Q: The target is a bacterial Cupin 2 domain-containing protein.

Target sequence: MINLLRFLPVDMDREHFETLLEADRLRVELIVSRGQASPEQGWYDQALDEWVVVLTGQARLAFEDEAREVSLGPGDHLTIAAHRRHRVTWTAPDIETRWLAIHFAASGDASPLD

Starting minibinder sequence: KELTKEEQKYYNLAKEFLKRIMEIIERAKKNGTGGAAKDFRKLMKKYSKKHFAKFAYLINNYPEKFENF

This is the structural model for those sequences.
Amino acid sequence: MINLLRFLPVDMDREHFETLLEADRLRVELIVSRGQASPEQGWYDQALDEWVVVLTGQARLAFEDEAREVSLGPGDHLTIAAHRRHRVTWTAPDIETRWLAIHFAASGDASPLD
Amino acid sequence: KELTKEEQKYYNLAKEFLKRIMEIIERAKKNGTGGAAKDFRKLMKKYSKKHFAKFAYLINNYPEKFENF
């Protein structure tokens, strides 16, 4: 059983992705960052909606379609719509930032029942 | 160290939120993932920005109370 608030990967040289649930059109993962950020150039563009909450730490997120960065601390959350281009611009280098990310089928790609 | 009555209320809600996340995951592992996305969407709608702000406050100021999650 993993503690979402206290889990510490052995190696923090890279961002750690712990898959908690993997299924068709659904993925739940715990991400642990310590100073890592997205590549300097380029934007993530993903096929699923992502709901993300920061559980510990501090981070900043940028969207291609928005001039201001979003600062995230513990408890801050948002939904990133499918194909909304984004990048993580900063995570605190001296503490662990723990993200809980839930990826779902996009509303436009989802079952009519959604 | 002692939570106020209001803090105790939000601490119980924070525990419920974290516990519910793990329950959805474990049920999906045991019984199949059908319904998991619906359950997560329902959970995300249950809590407001105010709830998450209170959760963050408690996590930061009383981390020892969250050692078992």
């Amino acid at each position: 059983m993993i503690n979402l608030l206290r889990f510490l990967p052995v190696d923090m040289d890279r961002e750690h992705f712990e898959t908690l649930l993997e299924a068709d059109r659904l993925r739940v993962e715990l991400i642990v960052s310590r100073g890592q950020a997205s590549p300097e150039q380029g934007w993530y563009d993903q096929a699923l909606d992502e709901w993300v909450v920061v559980l510990t730490g501090q981070a900043r997120l940028a969207f291609e379609d928005e001039a201001r960065e979003v600062s995230l601390g513990p408890g801050d959350h948002l939904t990133i719509a499918a194909h909304r281009r984004h990048r993580v611009t900063w995570t605190a280098p001296d503490i662990e930032t723990r993200w809980l990310a839930i990826h779902f089928a996009a509303s436009g790609d989802a079952s009519p029942l959604d | 160290k002692e939570l106020t009555k209001e803090e105790q209320k939000y601490y119980n809600l924070a525990k419920e939120f974290l516990k519910r996340i793990m329950e959805i995951i474990e049920r999906a592992k045991k019984n199949g993932t059908g319904g998991a996305a619906k359950d997560f969407r329902k959970l995300m709608k249950k809590y407001s920005k105010k709830h998450f702000a209170k959760f963050a406050y408690l996590i930061n100021n009383y981390p020892e109370k969250f050692e078992n999650f």

A: Every structure and outcome here is a computed prediction, and none comes from measurement.

Q: What do E16K and M22Q do in the binder's first helix?

A: Predicted binding is about the same, so neither is kept. Position 16 has no lasting contact with the target under either charge. The binder's Met22 rests against target Leu4, whereas the more polar Gln22 lies against target Met1. Trading one contact for another may explain the even result.

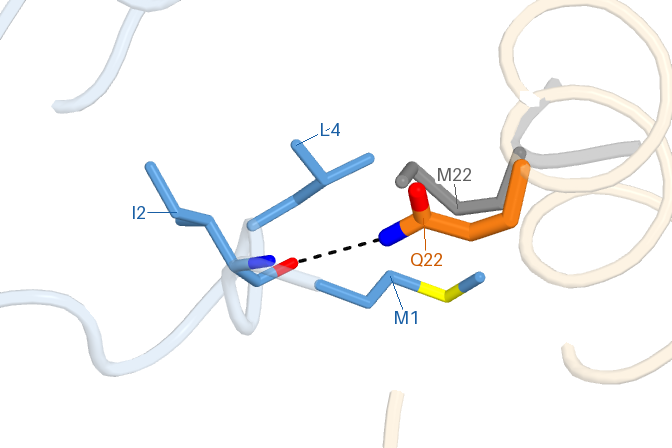
M22Q beside target Met1, Ile2 and Leu4, with the old side chain gray, the new one orange and target residues blue. Only one of the repeated predictions is pictured each time, with dashes for its possible hydrogen bonds; the description keeps to bonds found in a majority of the models.

Q: What about G34E, in a loop, with F52Y in the third helix?

A: This variant outperforms the start in silico and becomes the best design so far. Position 34 stays clear of the target. Tyr52 keeps phenylalanine's contacts with target Trp51, Gly75 and His77, while adding a hydroxyl that could suit a partly polar site. Elsewhere, binder Asn60 gains a hydrogen bond to the backbone of target Leu55, while binder Leu18 and Ile21 loosen from target Leu5 and Leu100. Neither substitution can be credited separately.

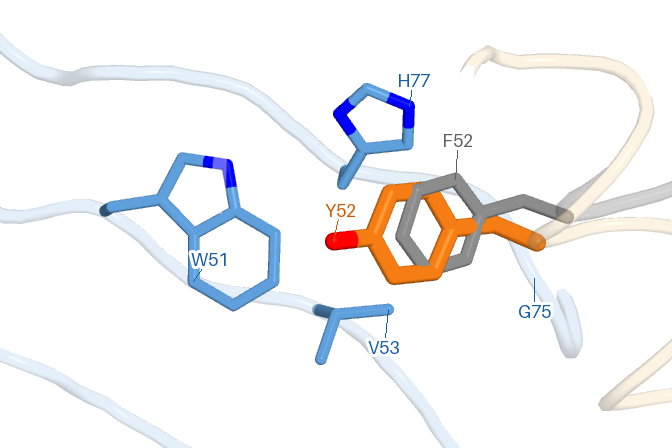
F52Y with target Trp51, Val53, Gly75 and His77.

Q: How does A36V, in the second helix, fare?

A: Predicted binding is weaker, and alanine stays. The binder's Ala36 only grazes target Leu26, and with valine the binder cannot be placed reliably. The branched side chain may crowd this spot or sit less comfortably in the helix.

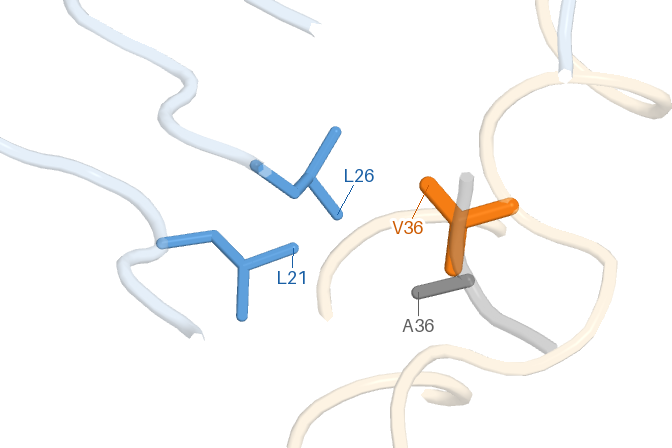
A36V near target Leu21 and Leu26.

Q: And A56V with F69Q, at the binder's last residue?

A: The pair underperforms by a wide margin in silico and is dropped. The binder's Ala56 sits against target Pro74, and its Phe69 brushes target Asn3 and Leu4. How the variant would dock is uncertain. Valine might be too bulky beside the proline, but losing the terminal aromatic ring could also matter.

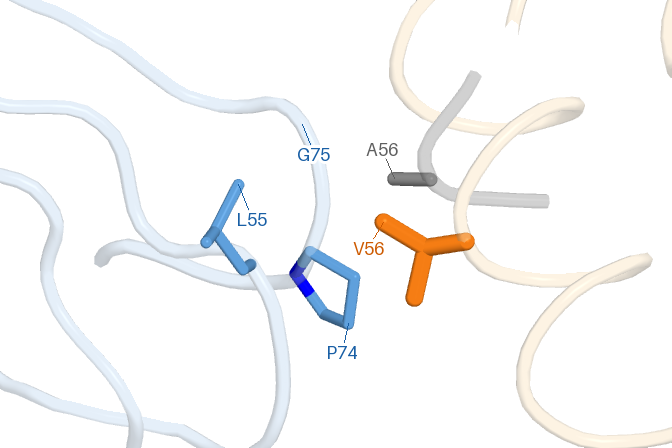
A56V beside target Leu55, Pro74 and Gly75.

Q: What happens with L18Y and K29Y in the first helix?

A: Predicted binding is much weaker, so both are discarded. The binder's Leu18 lightly touches target Leu4 and Leu5, and its Lys29 does the same at target Leu20 and Leu21. With the tyrosines, no dependable arrangement emerges. A light contact may not leave room for a rigid ring, though either site could be responsible.

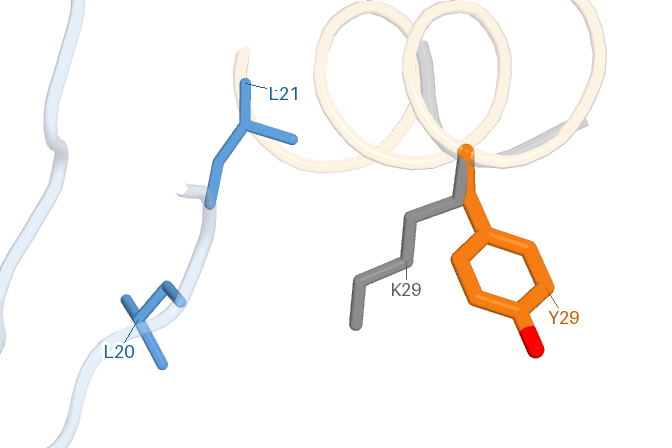
K29Y near target Leu20 and Leu21, with the variant overlaid on the earlier design's pose.

Q: What about F66Y and E67Y in the fourth helix?

A: The variant holds level in silico, leaving the best design so far unchanged. Tyr66 keeps phenylalanine's contact with target Leu5 but loses the backbone hydrogen bond to target Asn3. Tyr67 retains glutamate's backbone bond to Asn3 and its contact with target Arg6, and also reaches Leu5. Binder Leu18 and Ile21 regain their packing, while binder Asn60 loses its hydrogen bond. These gains and losses plausibly cancel.

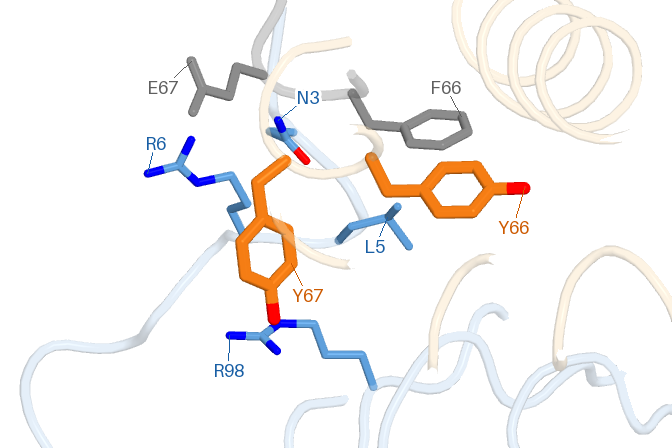
F66Y and E67Y with target Asn3, Leu5, Arg6 and Arg98.

Q: How do F40L and R41Y do in the second helix?

A: Together they underperform in silico, and the variant is set aside. The binder's Phe40 covers hydrophobic target residues Leu26, Val28 and Ile102. Its Arg41 lies along target Phe104 and hydrogen-bonds to the backbone of target Ala105. The variant's placement is too uncertain to read new contacts from, and changing both neighbors at once hides their separate effects.

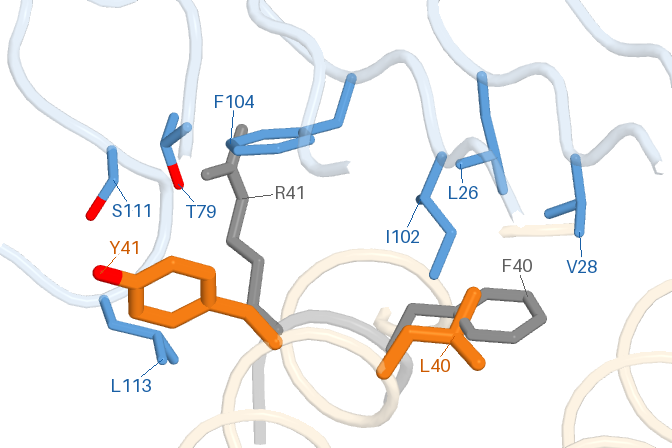
F40L and R41Y among target Leu26, Val28, Ile102, Phe104 and Leu113.

Q: And F40L paired with M22K?

A: Predicted binding is stronger, making this the best design so far. Leu40 keeps contact with target Leu26 and Ile102 and exchanges Val28 for Phe104, so this patch accepts an aliphatic side chain. Lys22 stays against target Met1 but gives up methionine's contact with Leu4. Binder Ile25 also reaches Met1, and binder Ala37 reaches Leu26. The smaller leucine may let the helices settle differently, although the gain belongs to the pair.

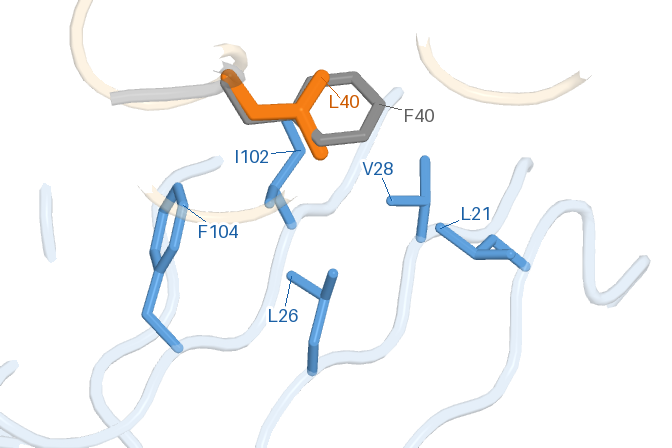
F40L with target Leu21, Leu26, Val28, Ile102 and Phe104.

Q: What comes of T33I in the loop and N60V in the third helix?

A: The result is far weaker predicted binding, and neither carries forward. The binder's Thr33 meets target Ala23, while its Asn60 touches target Pro74 and hydrogen-bonds to the backbone of target Leu55. The variant finds no convincing position. Valine's side chain cannot make that bond, and isoleucine removes a hydroxyl from the loop, but which change matters is unresolved.

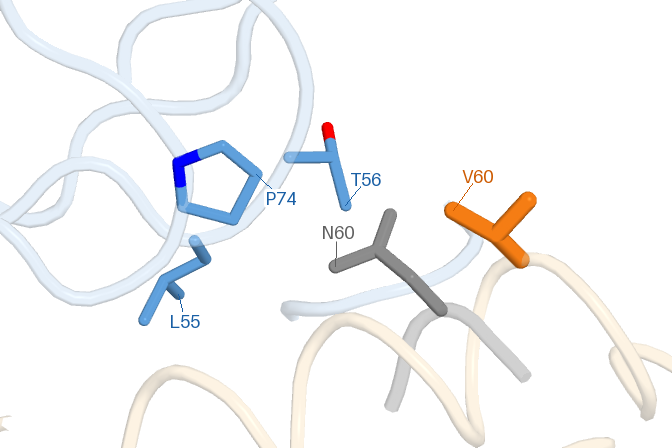
N60V near target Leu55, Thr56 and Pro74.

Q: What about R41H with I59L, in the second and third helices?

A: In silico, this variant underperforms heavily, so it is dropped. The binder's Arg41 contacts target Phe104 and the Ala105 backbone, and its Ile59 rests on target Leu5. No trustworthy new contacts can be assigned. Histidine has less reach than arginine, and leucine branches differently from isoleucine, so either could disturb this particular fit.

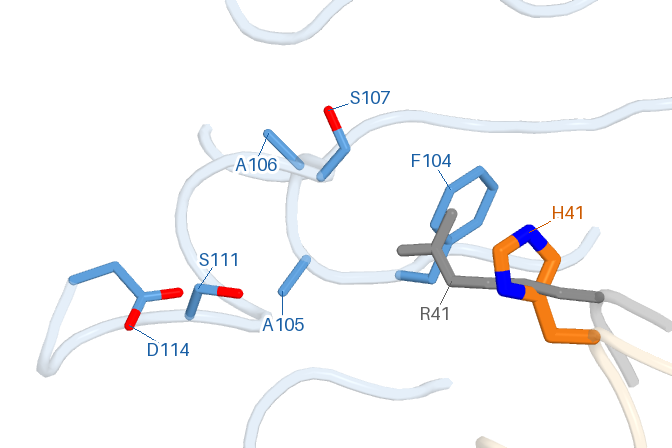
R41H near target Phe104, Ala105, Ser111 and Asp114.

Q: How does A37E fare in the second helix?

A: It outperforms the best design so far in silico and takes its place. Glu37 touches target Leu26 and Phe104, just as alanine does. Its methylene groups could lie against them with the charge facing water, but the unchanged contacts do not explain the gain.

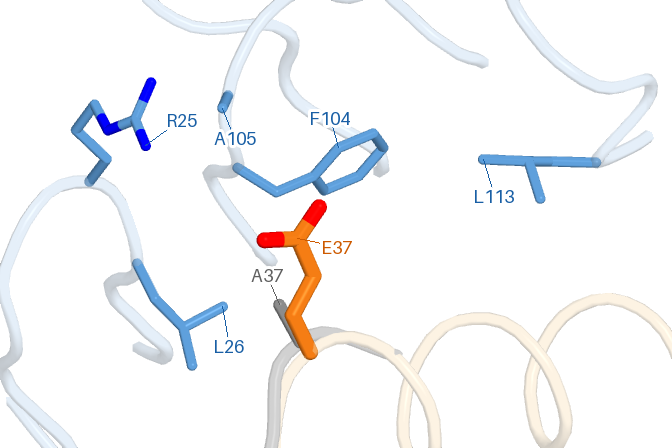
A37E with target Arg25, Leu26, Phe104, Ala105 and Leu113.

Q: And R41D with A53L in the third helix?

A: Predicted binding is much weaker, and both are rejected. The binder's Arg41 again starts against target Phe104 and Ala105, while its Ala53 skims target Gly75. The variant's docking is unresolved. Aspartate shortens the side chain and reverses its charge, and leucine adds bulk near the target's backbone. Either might account for the loss.

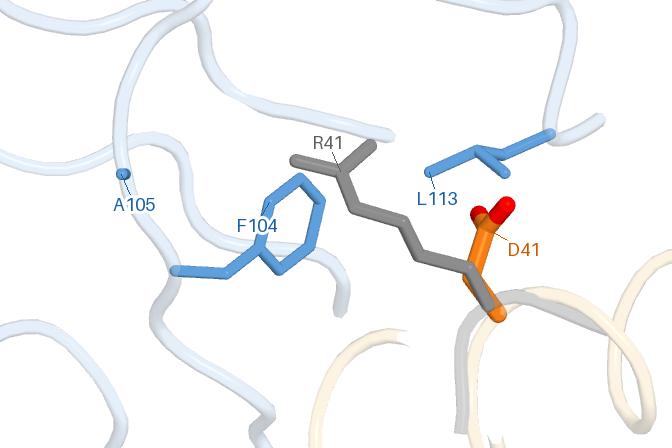
R41D near target Phe104, Ala105 and Leu113, with the variant overlaid on the earlier design's pose.

Q: What does I21A do in the first helix?

A: It gives stronger predicted binding and is carried forward. The binder's Ile21 only brushes target Leu4 and Leu100, and Ala21 is similarly light against Met1 and Leu4. However, the whole binder shifts. Its Phe17 now meets target Leu5, and its Leu18 meets target Asn3 and Leu4. Binder Leu40 leaves target Leu26, and binder Arg41 leaves target Phe104 and Ala105. Removing bulk seems to let the first helix settle against the target's N-terminal segment.

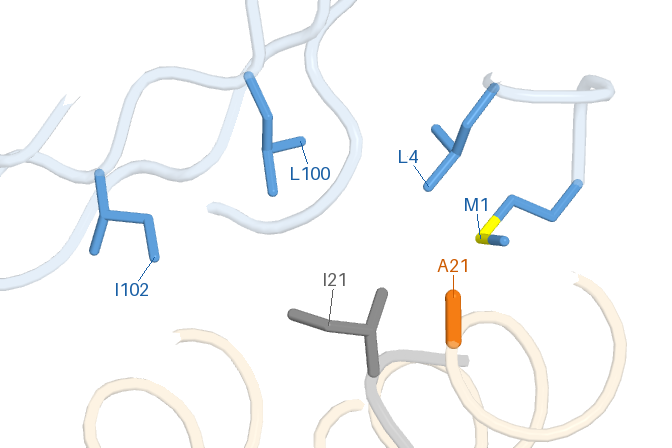
I21A with target Met1, Leu4, Leu100 and Ile102.

Q: What about E37G with I59A?

A: This pair outperforms in silico and becomes the best design so far. Glu37 by now lies against target Ile102 and Phe104, whereas Gly37 just grazes Leu26, Ile102 and Leu113. Ala59 keeps isoleucine's contacts with target Leu5 and Arg6. Binder Lys38 and Arg41 gain contact with target Leu113, and binder Lys49 with target Asp76.

In exchange, binder Thr33 leaves target Leu26, binder Leu40 leaves target Ile102, and binder Pro63 loses a backbone hydrogen bond to target Arg6. Smaller side chains may make room for the new contacts in the shifted pose, but the two effects cannot be separated.

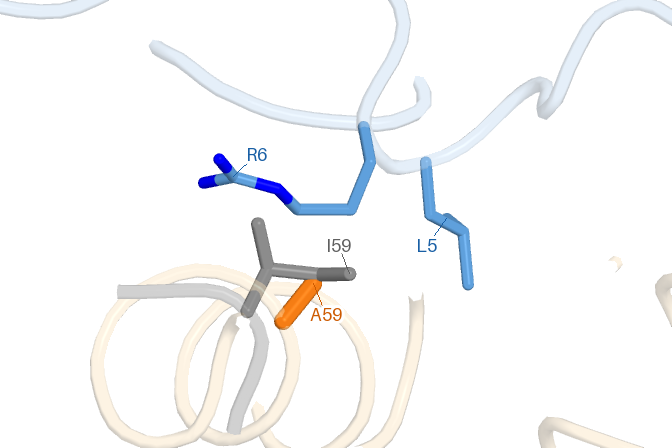
I59A beside target Leu5 and Arg6.

Q: How does E26P do in the first helix?

A: Predicted binding is weaker, so glutamate stays. Both residues make only a glancing contact with target Met1, so the contacts offer no explanation. Proline lacks the backbone hydrogen needed for helical bonding and probably strains the helix.

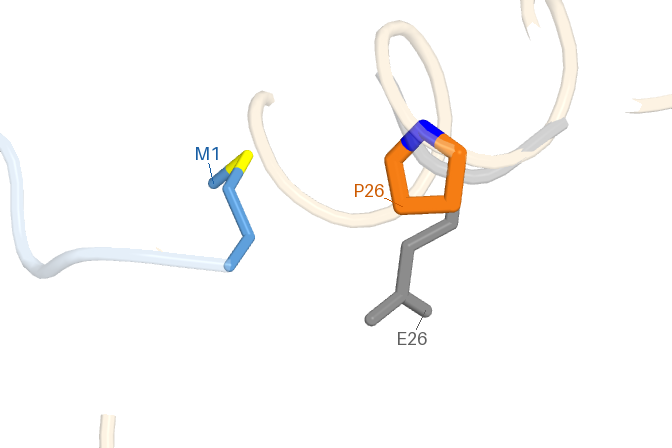
E26P near target Met1.

Q: And R41Y on its own?

A: Predicted binding hardly changes, and arginine is retained. The binder's Arg41 now lies against target Trp51 and Leu113, hydrogen-bonds to the Leu113 backbone and forms a salt bridge with target Asp114. Tyr41 keeps the packing but neither polar interaction, while binder Ala56 gains contact with target Pro74. In this pose, a ring can apparently stand in for arginine's long side chain.

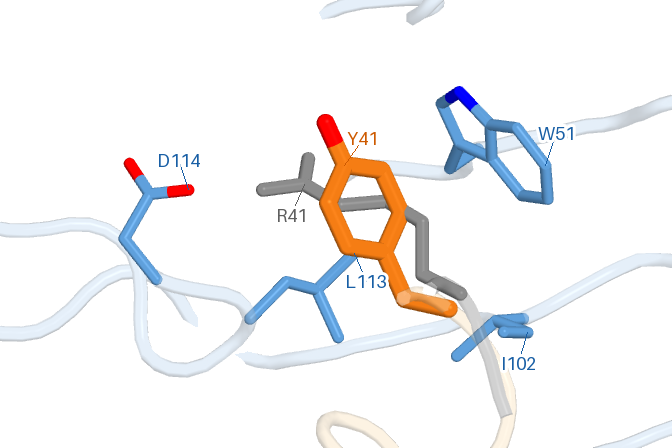
R41Y with target Trp51, Ile102, Leu113 and Asp114.

Q: Which design comes out best overall?

A: The one carrying I21A, M22K, G34E, A37G, F40L, F52Y and I59A. It far outperforms the start in silico, and its interface is predicted with confidence.

Final sequence: KELTKEEQKYYNLAKEFLKRAKEIIERAKKNGTEGAGKDLRKLMKKYSKKHYAKFAYLANNYPEKFENF

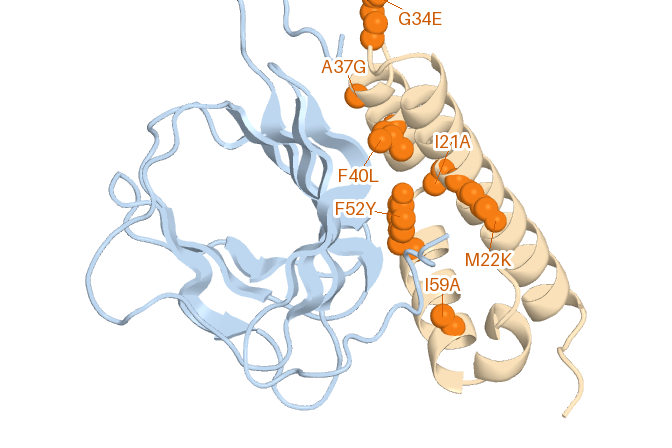
The whole final complex, with the target pale blue, the binder pale orange and side chains that differ from the start as orange spheres.

Q: What does this target want from a binder?

A: The predictions favor broad hydrophobic packing with polar contacts around it. Binder Phe17, Leu18 and Phe55 gather around target Leu5, and the backbone of binder Phe66 bonds to target Asn3. Binder Ile25 covers target Met1, Leu20 and Leu21. Binder Leu40 meets target Val28, and binder Met44 meets target Trp51, Val53 and Leu100. Binder Tyr52 lays an aromatic ring against target Leu55, Pro74 and Gly75.

Long basic side chains suit the acidic edges, with binder Lys38 and Arg41 at target Asp114 and binder Lys49 at target Asp76, although tyrosine does about as well at 41. Small residues are favored at binder position 21 and, as a pair, at 37 and 59.

The predictions disfavor valine at binder position 36 and proline at 26. With less certainty, because these were changed in pairs, they also argue against extra bulk at 18, 29, 53 and 56, hydrophobic replacements at 33 and 60, histidine or aspartate at 41, and leucine at 59.